Side-chain changes in a nanobody against a Kiloniella SmpA/OmlA protein

Target, the lipoprotein SmpA/OmlA domain-containing protein from Kiloniella: MTRFKLLTQLLTVSGFLFLPINNIAFANPINPYPEKIKEALVKYNIDESKITSQKTIRDFRNKRRIFGYDTYIWFEDCKGYLQIVQHRFGRVDQIYTIGECKFPGIESF

Starting binder, a nanobody (VHH): EVQLVESGGGLVQPGGSLTLSCAASGFTVSDYFMAWYRQAPGKKRELVAGIPIYVPPLYMDSVKGRFTISRDNAKNSVYLQMNSLRAEDTAVYYCARLIPDPDKHKPYIHWGQGTLVTVSS

Folding the sequences together gives this model.
Amino acid sequence: MTRFKLLTQLLTVSGFLFLPINNIAFANPINPYPEKIKEALVKYNIDESKITSQKTIRDFRNKRRIFGYDTYIWFEDCKGYLQIVQHRFGRVDQIYTIGECKFPGIESF
Amino acid sequence: EVQLVESGGGLVQPGGSLTLSCAASGFTVSDYFMAWYRQAPGKKRELVAGIPIYVPPLYMDSVKGRFTISRDNAKNSVYLQMNSLRAEDTAVYYCARLIPDPDKHKPYIHWGQGTLVTVSS
């Protein structure tokens, strides 16, 4: 049996609870465009290993429809957060930091 | 007419307390990130505390546990409660509103005029 078949059998036997939970690609059910957040982090060379928390909030603006998405990202090595504002179809409209978190090409407030 | 008017600054002894007020007109404070910044003599203006629209308030480490930012939507006002004041807290304190800039993909800051806080024996 090849290594590939043995690995497949192990996953099948253990499969329900042994999927890697540390897959950081687990989708946030609130943000349907999480890949746009990842693209922004890559574009500005932001070290994801420093992220301690991330939260996305839907912006309804007192309407039935989602107006957009506000994502807040906290880091272990600076005080403050990165804010990424997305249009309702996922386009990143604003990116900035609040406080002492600083990244080249991103304005801090 | 859009305005931010700070009040409540003054002279206080170390260990004392002050409440700063920011009365806003021409916009609704709950629709914006509102903040207090301060500028000590010879230093750059720095964030003290912020109250975002959708997430809990943010505090710089130098004031955490001593200062509390709050919002009163009925009075359209933002407050900074400052307790256990230290000489290092001496500064001009500014109310700030972050305003989206539709052309720049980032906000700009609308500043109030500032209110002086002096902590001295």
């Amino acid at each position: 049996m090849t290594r590939f078949k043995l690995l497949t059998q192990l996953l099948t036997v253990s499969g329900f609870l042994f999927l890697p939970i540390n897959n950081i690609a687990f989708a946030n059910p609130i943000n349907p465009y999480p890949e746009k957040i990842k693209e922004a982090l890559v574009k500005y060379n932001i070290d994801e290993s420093k992220i301690t928390s991330q939260k996305t909030i839907r912006d309804f603006r007192n309407k039935r429809r989602i107006f957009g998405y506000d994502t807040y990202i906290w880091f272990e090595d600076c005080k403050g957060y990165l804010q990424i504002v997305q249009h309702r179809f996922g386009r990143v409209d604003q990116i900035y930091t609040i406080g002492e978190c600083k990244f080249p090409g991103i304005e801090s407030f | 007419e859009v305005q931010l008017v700070e009040s409540g600054g003054g002279l206080v002894q170390p260990g004392g307390s002050l409440t700063l007020s920011c009365a806003a007109s021409g916009f609704t404070v709950s629709d914006y990130f509102m903040a207090w910044y301060r500028q000590a003599p010879g230093k750059k203006r720095e964030l003290v505390a912020g109250i975002p629209i959708y997430v809990p308030p943010l505090y710089m480490d130098s004031v955490k546990g001593r200062f509390t930012i709050s919002r009163d939507n009925a009075k359209n006002s933002v407050y900074l409660q400052m307790n256990s004041l230290r000489a290092e807290d001496t500064a001009v304190y500014y109310c700030a509103r972050l305003i989206p800039d539709p052309d720049k993909h980032k906000p700009y800051i609308h500043w109030g005029q500032g209110t002086l806080v002096t902590v001295s024996s």

The site lay mostly on the target's strands, where Ile57, Tyr72, Tyr81, Tyr96, Ile98 and Phe109 offered hydrophobic surface alongside charged residues. The binder met it with all three CDR loops and part of its framework. Numbering runs sequentially along each chain and follows no antibody scheme. All structures and binding effects here came from computation, not experiment. Each variant was made from, and compared with, the working design, meaning the best one so far.

The first variant was p.Phe33Tyr/p.Lys106Asn. In CDR1, Phe33 had rested on target Ile98, and in CDR3, Lys106 had formed a salt bridge with target Glu107. The predicted effect on binding was unfavorable. No reliable bound arrangement emerged. Asparagine cannot supply the charge, and a new hydroxyl may suit isoleucine poorly, but either change could have been responsible.

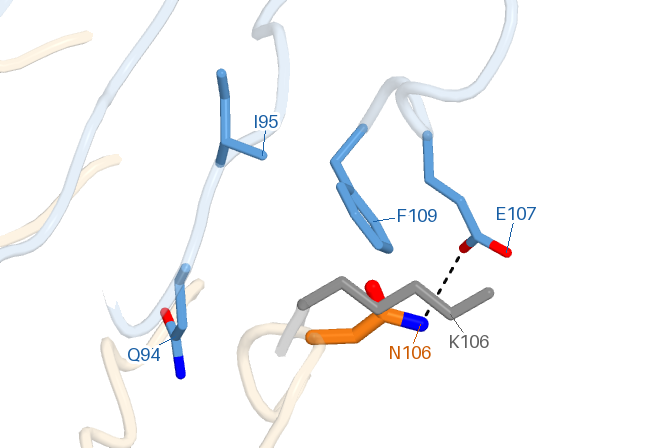
Binder p.Lys106Asn near target Gln94, Ile95, Glu107 and Phe109, with the old side chain gray, the new one orange and target residues blue. Each close-up shows one of several predicted models, with close polar atoms joined by dashes; the text counts only contacts that most of the models share.

In p.Ile109Leu, the change fell on a CDR3 residue that had packed against target Phe109. It was predicted to favor binding strongly, and the variant became the working design. Leu109 kept the same partner. Elsewhere, binder Asp31 gained a backbone hydrogen bond to target Arg61, and binder Tyr54 and Leu58 reached target Tyr72 and Lys79, respectively. Some contacts went, including the backbone bond from binder His105 to target Ile95. Moving the side-chain branch one carbon outward may have fitted the ring better and let the whole binder settle.

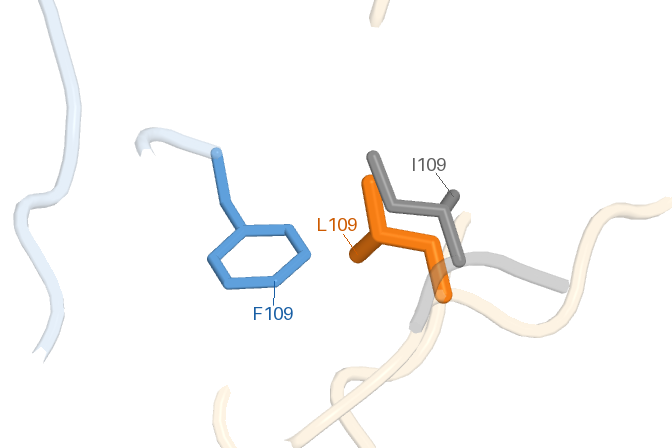
Binder p.Ile109Leu beside target Phe109.

Next, p.Phe33Trp/p.Val55Asn replaced the ring on target Ile98 and a CDR2 valine lying against target Tyr72 and Trp74. The variant was predicted to bind far less strongly than the working design. Its placement was uncertain. Crowding by tryptophan and a polar amide against aromatic rings were both plausible causes.

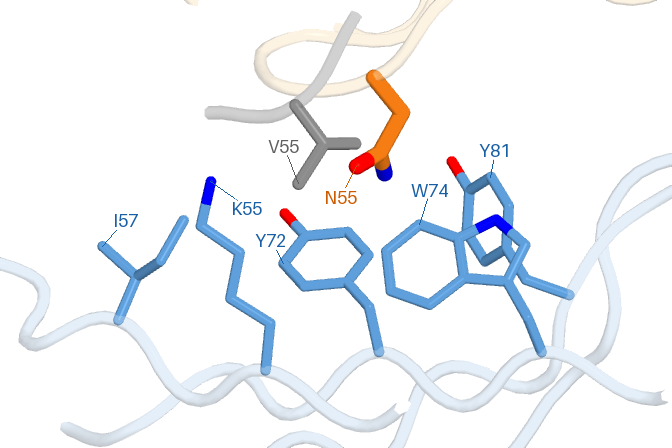
Binder p.Val55Asn near target Ile57, Tyr72, Trp74 and Tyr81.

The change p.Tyr32Glu altered a CDR1 residue with no lasting target contact. Its computed effect was unfavorable. Glutamate found no steady partner either, so the contacts did not explain the result.

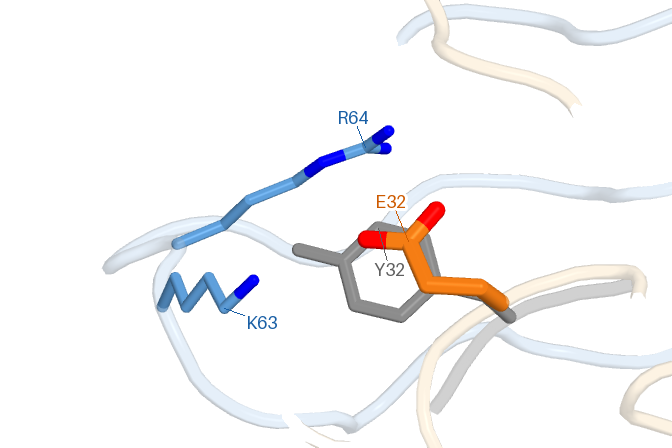
Binder p.Tyr32Glu with target Lys63 and Arg64.

In CDR2, p.Ile53Phe enlarged a side chain that had leaned on target Arg61. This was predicted to disfavor binding heavily. Phenylalanine still met that arginine, but the salt bridge from binder Lys106 to target Glu107 disappeared. A loss in another loop suggested that the bulkier ring had shifted the binder.

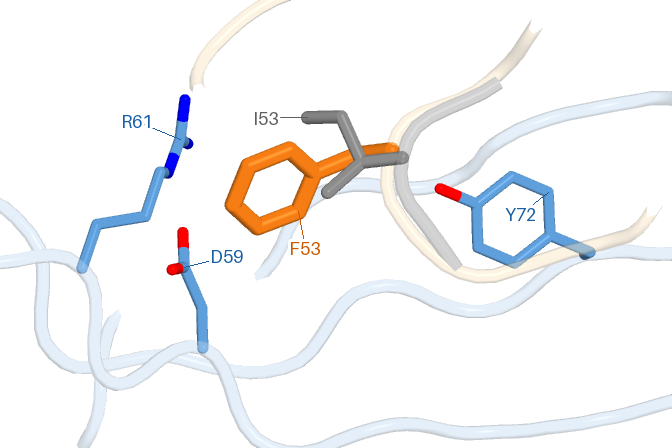
Binder p.Ile53Phe near target Asp59, Arg61 and Tyr72.

Variant p.Phe33Gly removed the CDR1 side chain covering target Ile98. In the model it seemed to bind less strongly than the working design. Glycine made no steady contact, and CDR2 rearranged its packing: binder Ile53 left target Arg61, while binder Pro52 replaced Tyr54 against target Tyr72. The phenyl ring probably helped seat the neighboring loop as well as covering hydrophobic surface.

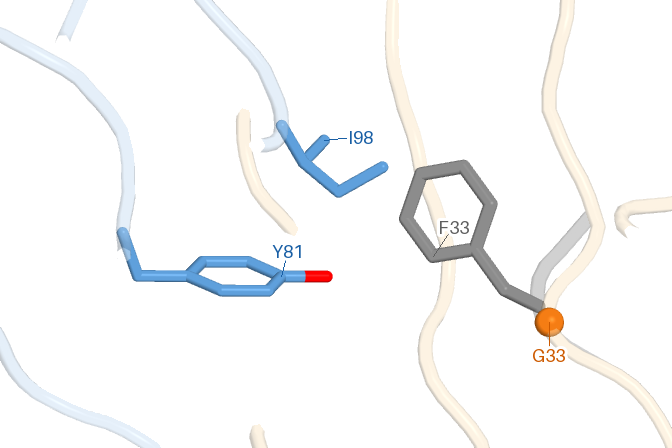
Binder p.Phe33Gly with target Tyr81 and Ile98.

In CDR3, p.His105Arg replaced a histidine that had touched target Asp93 and hydrogen-bonded to its backbone. Essentially no effect on binding was predicted, and histidine was retained. Arginine held no steady contact, which suggested that the histidine's interactions with that aspartate contributed little.

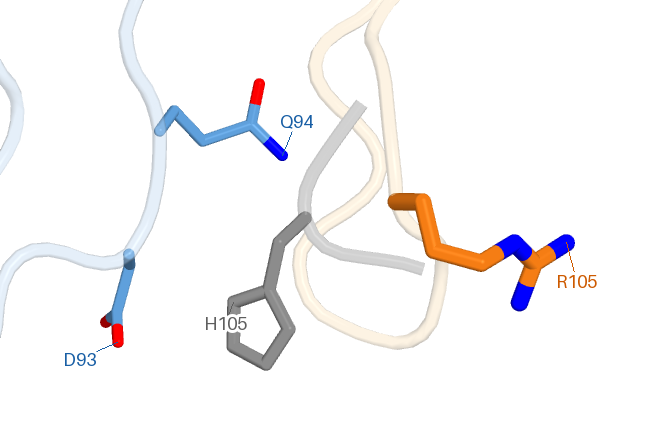
Binder p.His105Arg near target Asp93 and Gln94.

Both changes in p.Ile53Pro/p.Leu58Met lay in CDR2, where Ile53 had contacted target Arg61 and Leu58 had lain across target Lys79, Gly80 and Ile98. Together they were computed to disfavor binding strongly. Proline only grazed target Tyr72, while methionine packed against target Gly80, Tyr81 and Ile98. Binder Tyr54 lost its hold on target Asp59, and binder Asp31 its bond to target Arg61. Proline may have distorted the loop, although methionine's share could not be separated.

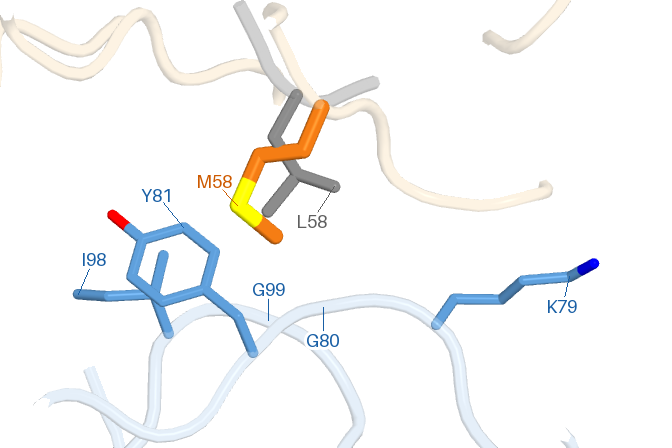
Binder p.Leu58Met among target Lys79, Gly80, Tyr81 and Ile98.

With p.Leu98Trp, an indole replaced the CDR3 leucine nestled against target Tyr96 and Phe109. Predicted binding was much weaker than for the working design. The complex could not be modelled with confidence. The space beside those two rings was probably too tight for tryptophan.

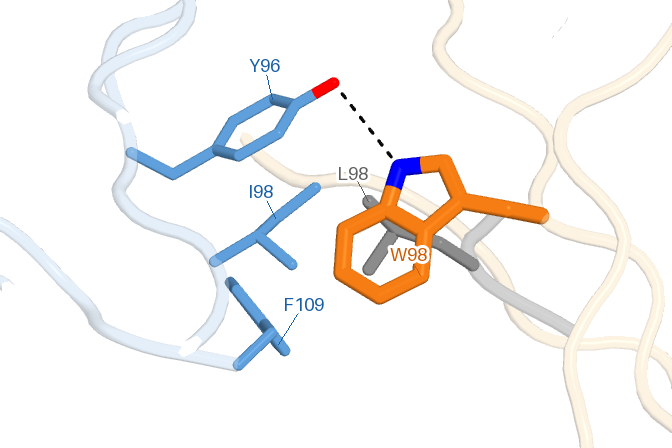
Binder p.Leu98Trp near target Tyr96, Ile98 and Phe109.

Variant p.Tyr54Gln/p.Val55Ala changed adjacent CDR2 residues. Tyr54 had packed against target Ile57, Asp59 and Tyr72 and hydrogen-bonded to target Asp59 and Arg61, while Val55 had touched target Tyr72 and Trp74. The prediction was highly unfavorable. No dependable binding geometry was found. Both changes removed hydrophobic surface, which likely weakened the loop's grip.

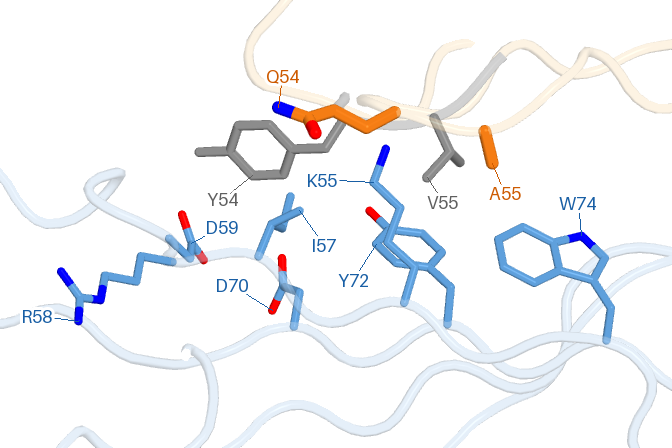
Binder p.Tyr54Gln/p.Val55Ala with target Ile57, Asp59, Tyr72 and Trp74.

Two binder rings were replaced in p.Phe33Val/p.Tyr54Asn, the first from against target Ile98 and the second from among target Ile57, Asp59, Arg61 and Tyr72. The pair was predicted to disfavor binding greatly. Valine merely brushed target Gln83, and asparagine kept only target Ile57. Both side chains appeared too short to span the old contacts.

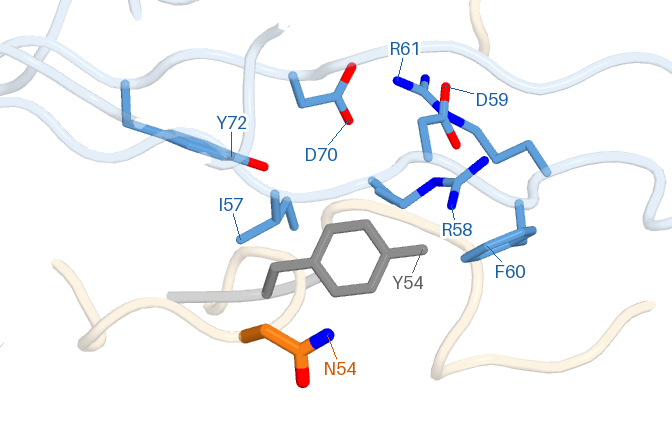
Binder p.Tyr54Asn near target Ile57, Asp59, Arg61 and Tyr72.

The change p.Tyr32Pro returned to the CDR1 tyrosine that lacked a steady target partner. This variant was expected to bind less strongly than the working design. Proline also stayed clear of the target, and binder His105 lost its contacts with target Asp93. Since glutamate had fared poorly here too, tyrosine may have supported the binder's own loop shape.

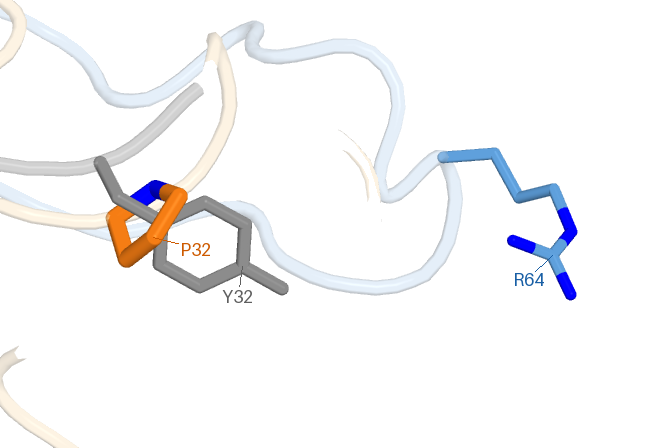
Binder p.Tyr32Pro with target Arg64.

On its own, p.Tyr54Val replaced the CDR2 ring that had engaged target Ile57, Asp59, Arg61 and Tyr72. The computed effect was very unfavorable. Valine reached only target Ile57, and contacts slipped in CDR1, CDR3 and the framework. This single change showed that Tyr54 mattered in itself, probably because it combined broad packing with a hydrogen-bonding hydroxyl.

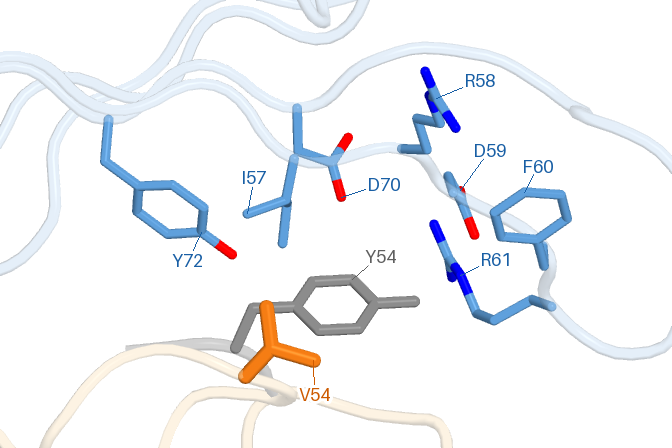
Binder p.Tyr54Val among target Ile57, Asp59, Arg61 and Tyr72.

In p.Phe33Leu/p.Leu109Gln, the old CDR1 and CDR3 residues had rested on target Ile98 and Phe109, respectively. The changes were modelled as strongly disfavoring binding. The binder's position was left unresolved. A polar glutamine was likely a poor partner for the target's phenyl ring, though losing the binder's own ring may also have counted.

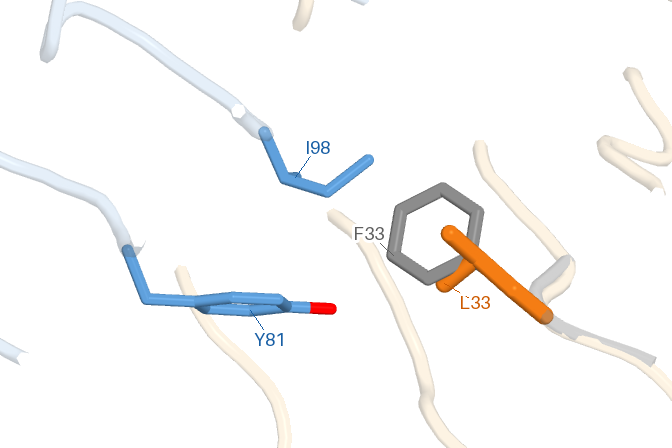
Binder p.Phe33Leu, laid onto the earlier design's pose, with target Tyr81 and Ile98.

Variant p.Asp31Leu/p.Tyr32Ala altered CDR1, where Asp31 had made a backbone hydrogen bond to target Arg61 and Tyr32 had made no regular contact. It seemed from the model to bind far less strongly than the working design. Neither new residue held the target. Binder Ile53 lost its packing against target Arg61, as did binder Tyr54 against target Asp59 and Tyr72, so a disturbance in CDR1 may have spread to CDR2.

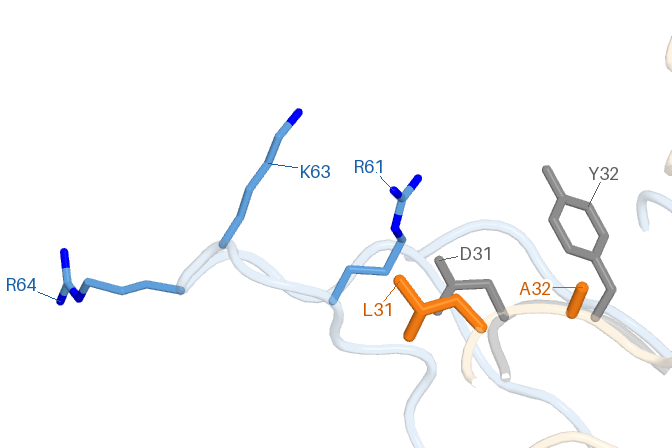
Binder p.Asp31Leu/p.Tyr32Ala near target Arg61, Lys63 and Arg64.

The pair p.Phe33Pro/p.Val55Ala replaced the CDR1 partner of target Ile98 and the CDR2 partner of target Tyr72 and Trp74. Its predicted effect was sharply unfavorable. No trustworthy complex resulted. Reduced packing in both loops, or proline's constraint on the backbone, could have been the cause.

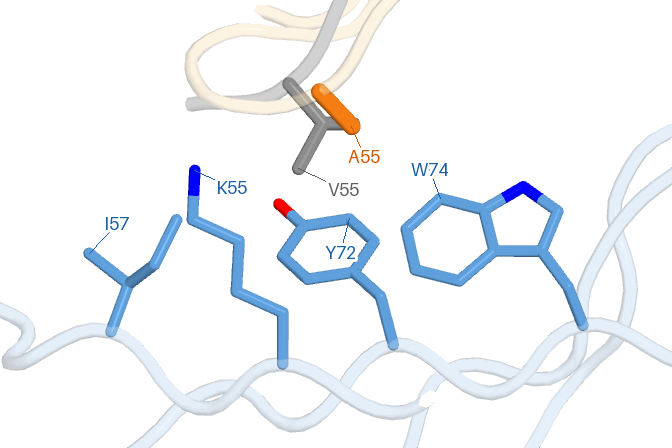
Binder p.Val55Ala with target Lys55, Ile57, Tyr72 and Trp74.

In p.Phe33Pro/p.Leu109Ile, the same proline came with a return to the starting isoleucine, at positions that had touched target Ile98 and Phe109. This was predicted to disfavor binding by a wide margin. Proline had no steady partner, while isoleucine still met target Phe109. The links from binder Asp31 to target Arg61 and from binder Tyr54 to target Tyr72, both gained with Leu109, vanished. The reversal alone might therefore have explained much of the loss.

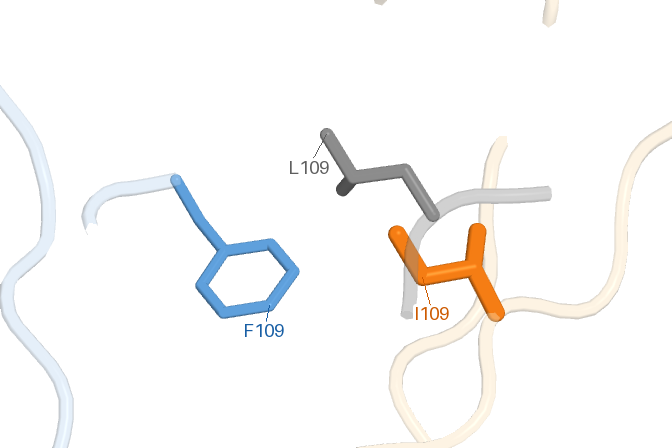
Binder p.Leu109Ile beside target Phe109.

Variant p.Pro100Leu/p.Pro102Glu replaced two CDR3 prolines that had only skimmed target Gln94. It was predicted to bind more strongly than the working design and took its place. Leu100 packed against target Tyr96, whereas Glu102 had no steady contact. Binder His105 traded its contacts with target Asp93 for a backbone hydrogen bond to target Gln94. The added packing was a plausible reason, as was a loop freed from two prolines, but neither change was tried alone.

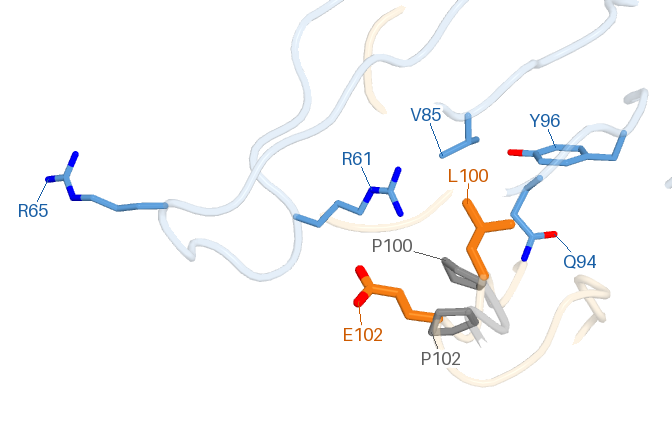
Binder p.Pro100Leu/p.Pro102Glu near target Arg61, Arg65, Val85, Gln94 and Tyr96.

The best design overall carried p.Pro100Leu/p.Pro102Glu/p.Ile109Leu. Its interface was modelled with confidence, and its predicted binding was far better than that of the starting binder.

Final sequence: EVQLVESGGGLVQPGGSLTLSCAASGFTVSDYFMAWYRQAPGKKRELVAGIPIYVPPLYMDSVKGRFTISRDNAKNSVYLQMNSLRAEDTAVYYCARLILDEDKHKPYLHWGQGTLVTVSS

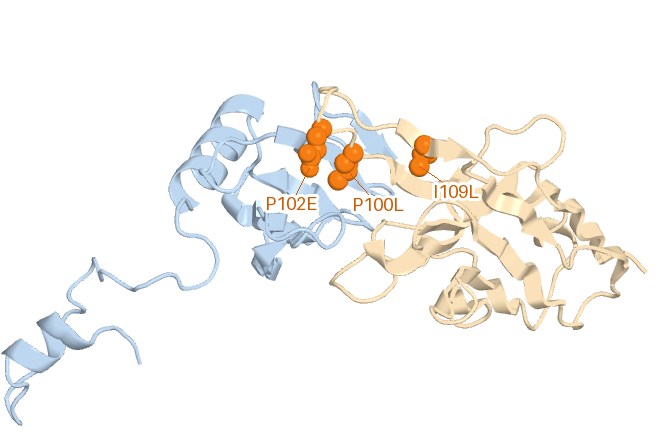
The whole final complex, with the target pale blue, the binder pale orange and side chains that differ from the start as orange spheres.

For this target, the predictions favored medium-sized aliphatic side chains against its Tyr96 and Phe109. Binder Leu98, Leu100, Pro107 and Leu109 covered that patch, helped by framework Tyr37. Shape mattered as well as hydrophobicity, since leucine far outdid isoleucine at binder position 109 and tryptophan at 98. In CDR2, the predictions favored Tyr54, whose ring and hydroxyl suited target Ile57, Asp59 and Tyr72, and in CDR1 they favored Phe33 over target Ile98. Keeping hydrophobic binder Val55 against target Tyr72 and Trp74, binder Leu58 against target Ile98, and positive binder Lys106 opposite target Glu107 also fitted the results, although these were changed only in pairs. Binder position 105 tolerated arginine. The changes to avoid in the binder were bulky rings at 53 or 98, shorter side chains at 33 or 54, probably polar ones at 55 or 109, and replacement of Tyr32, which mattered even without a steady target contact.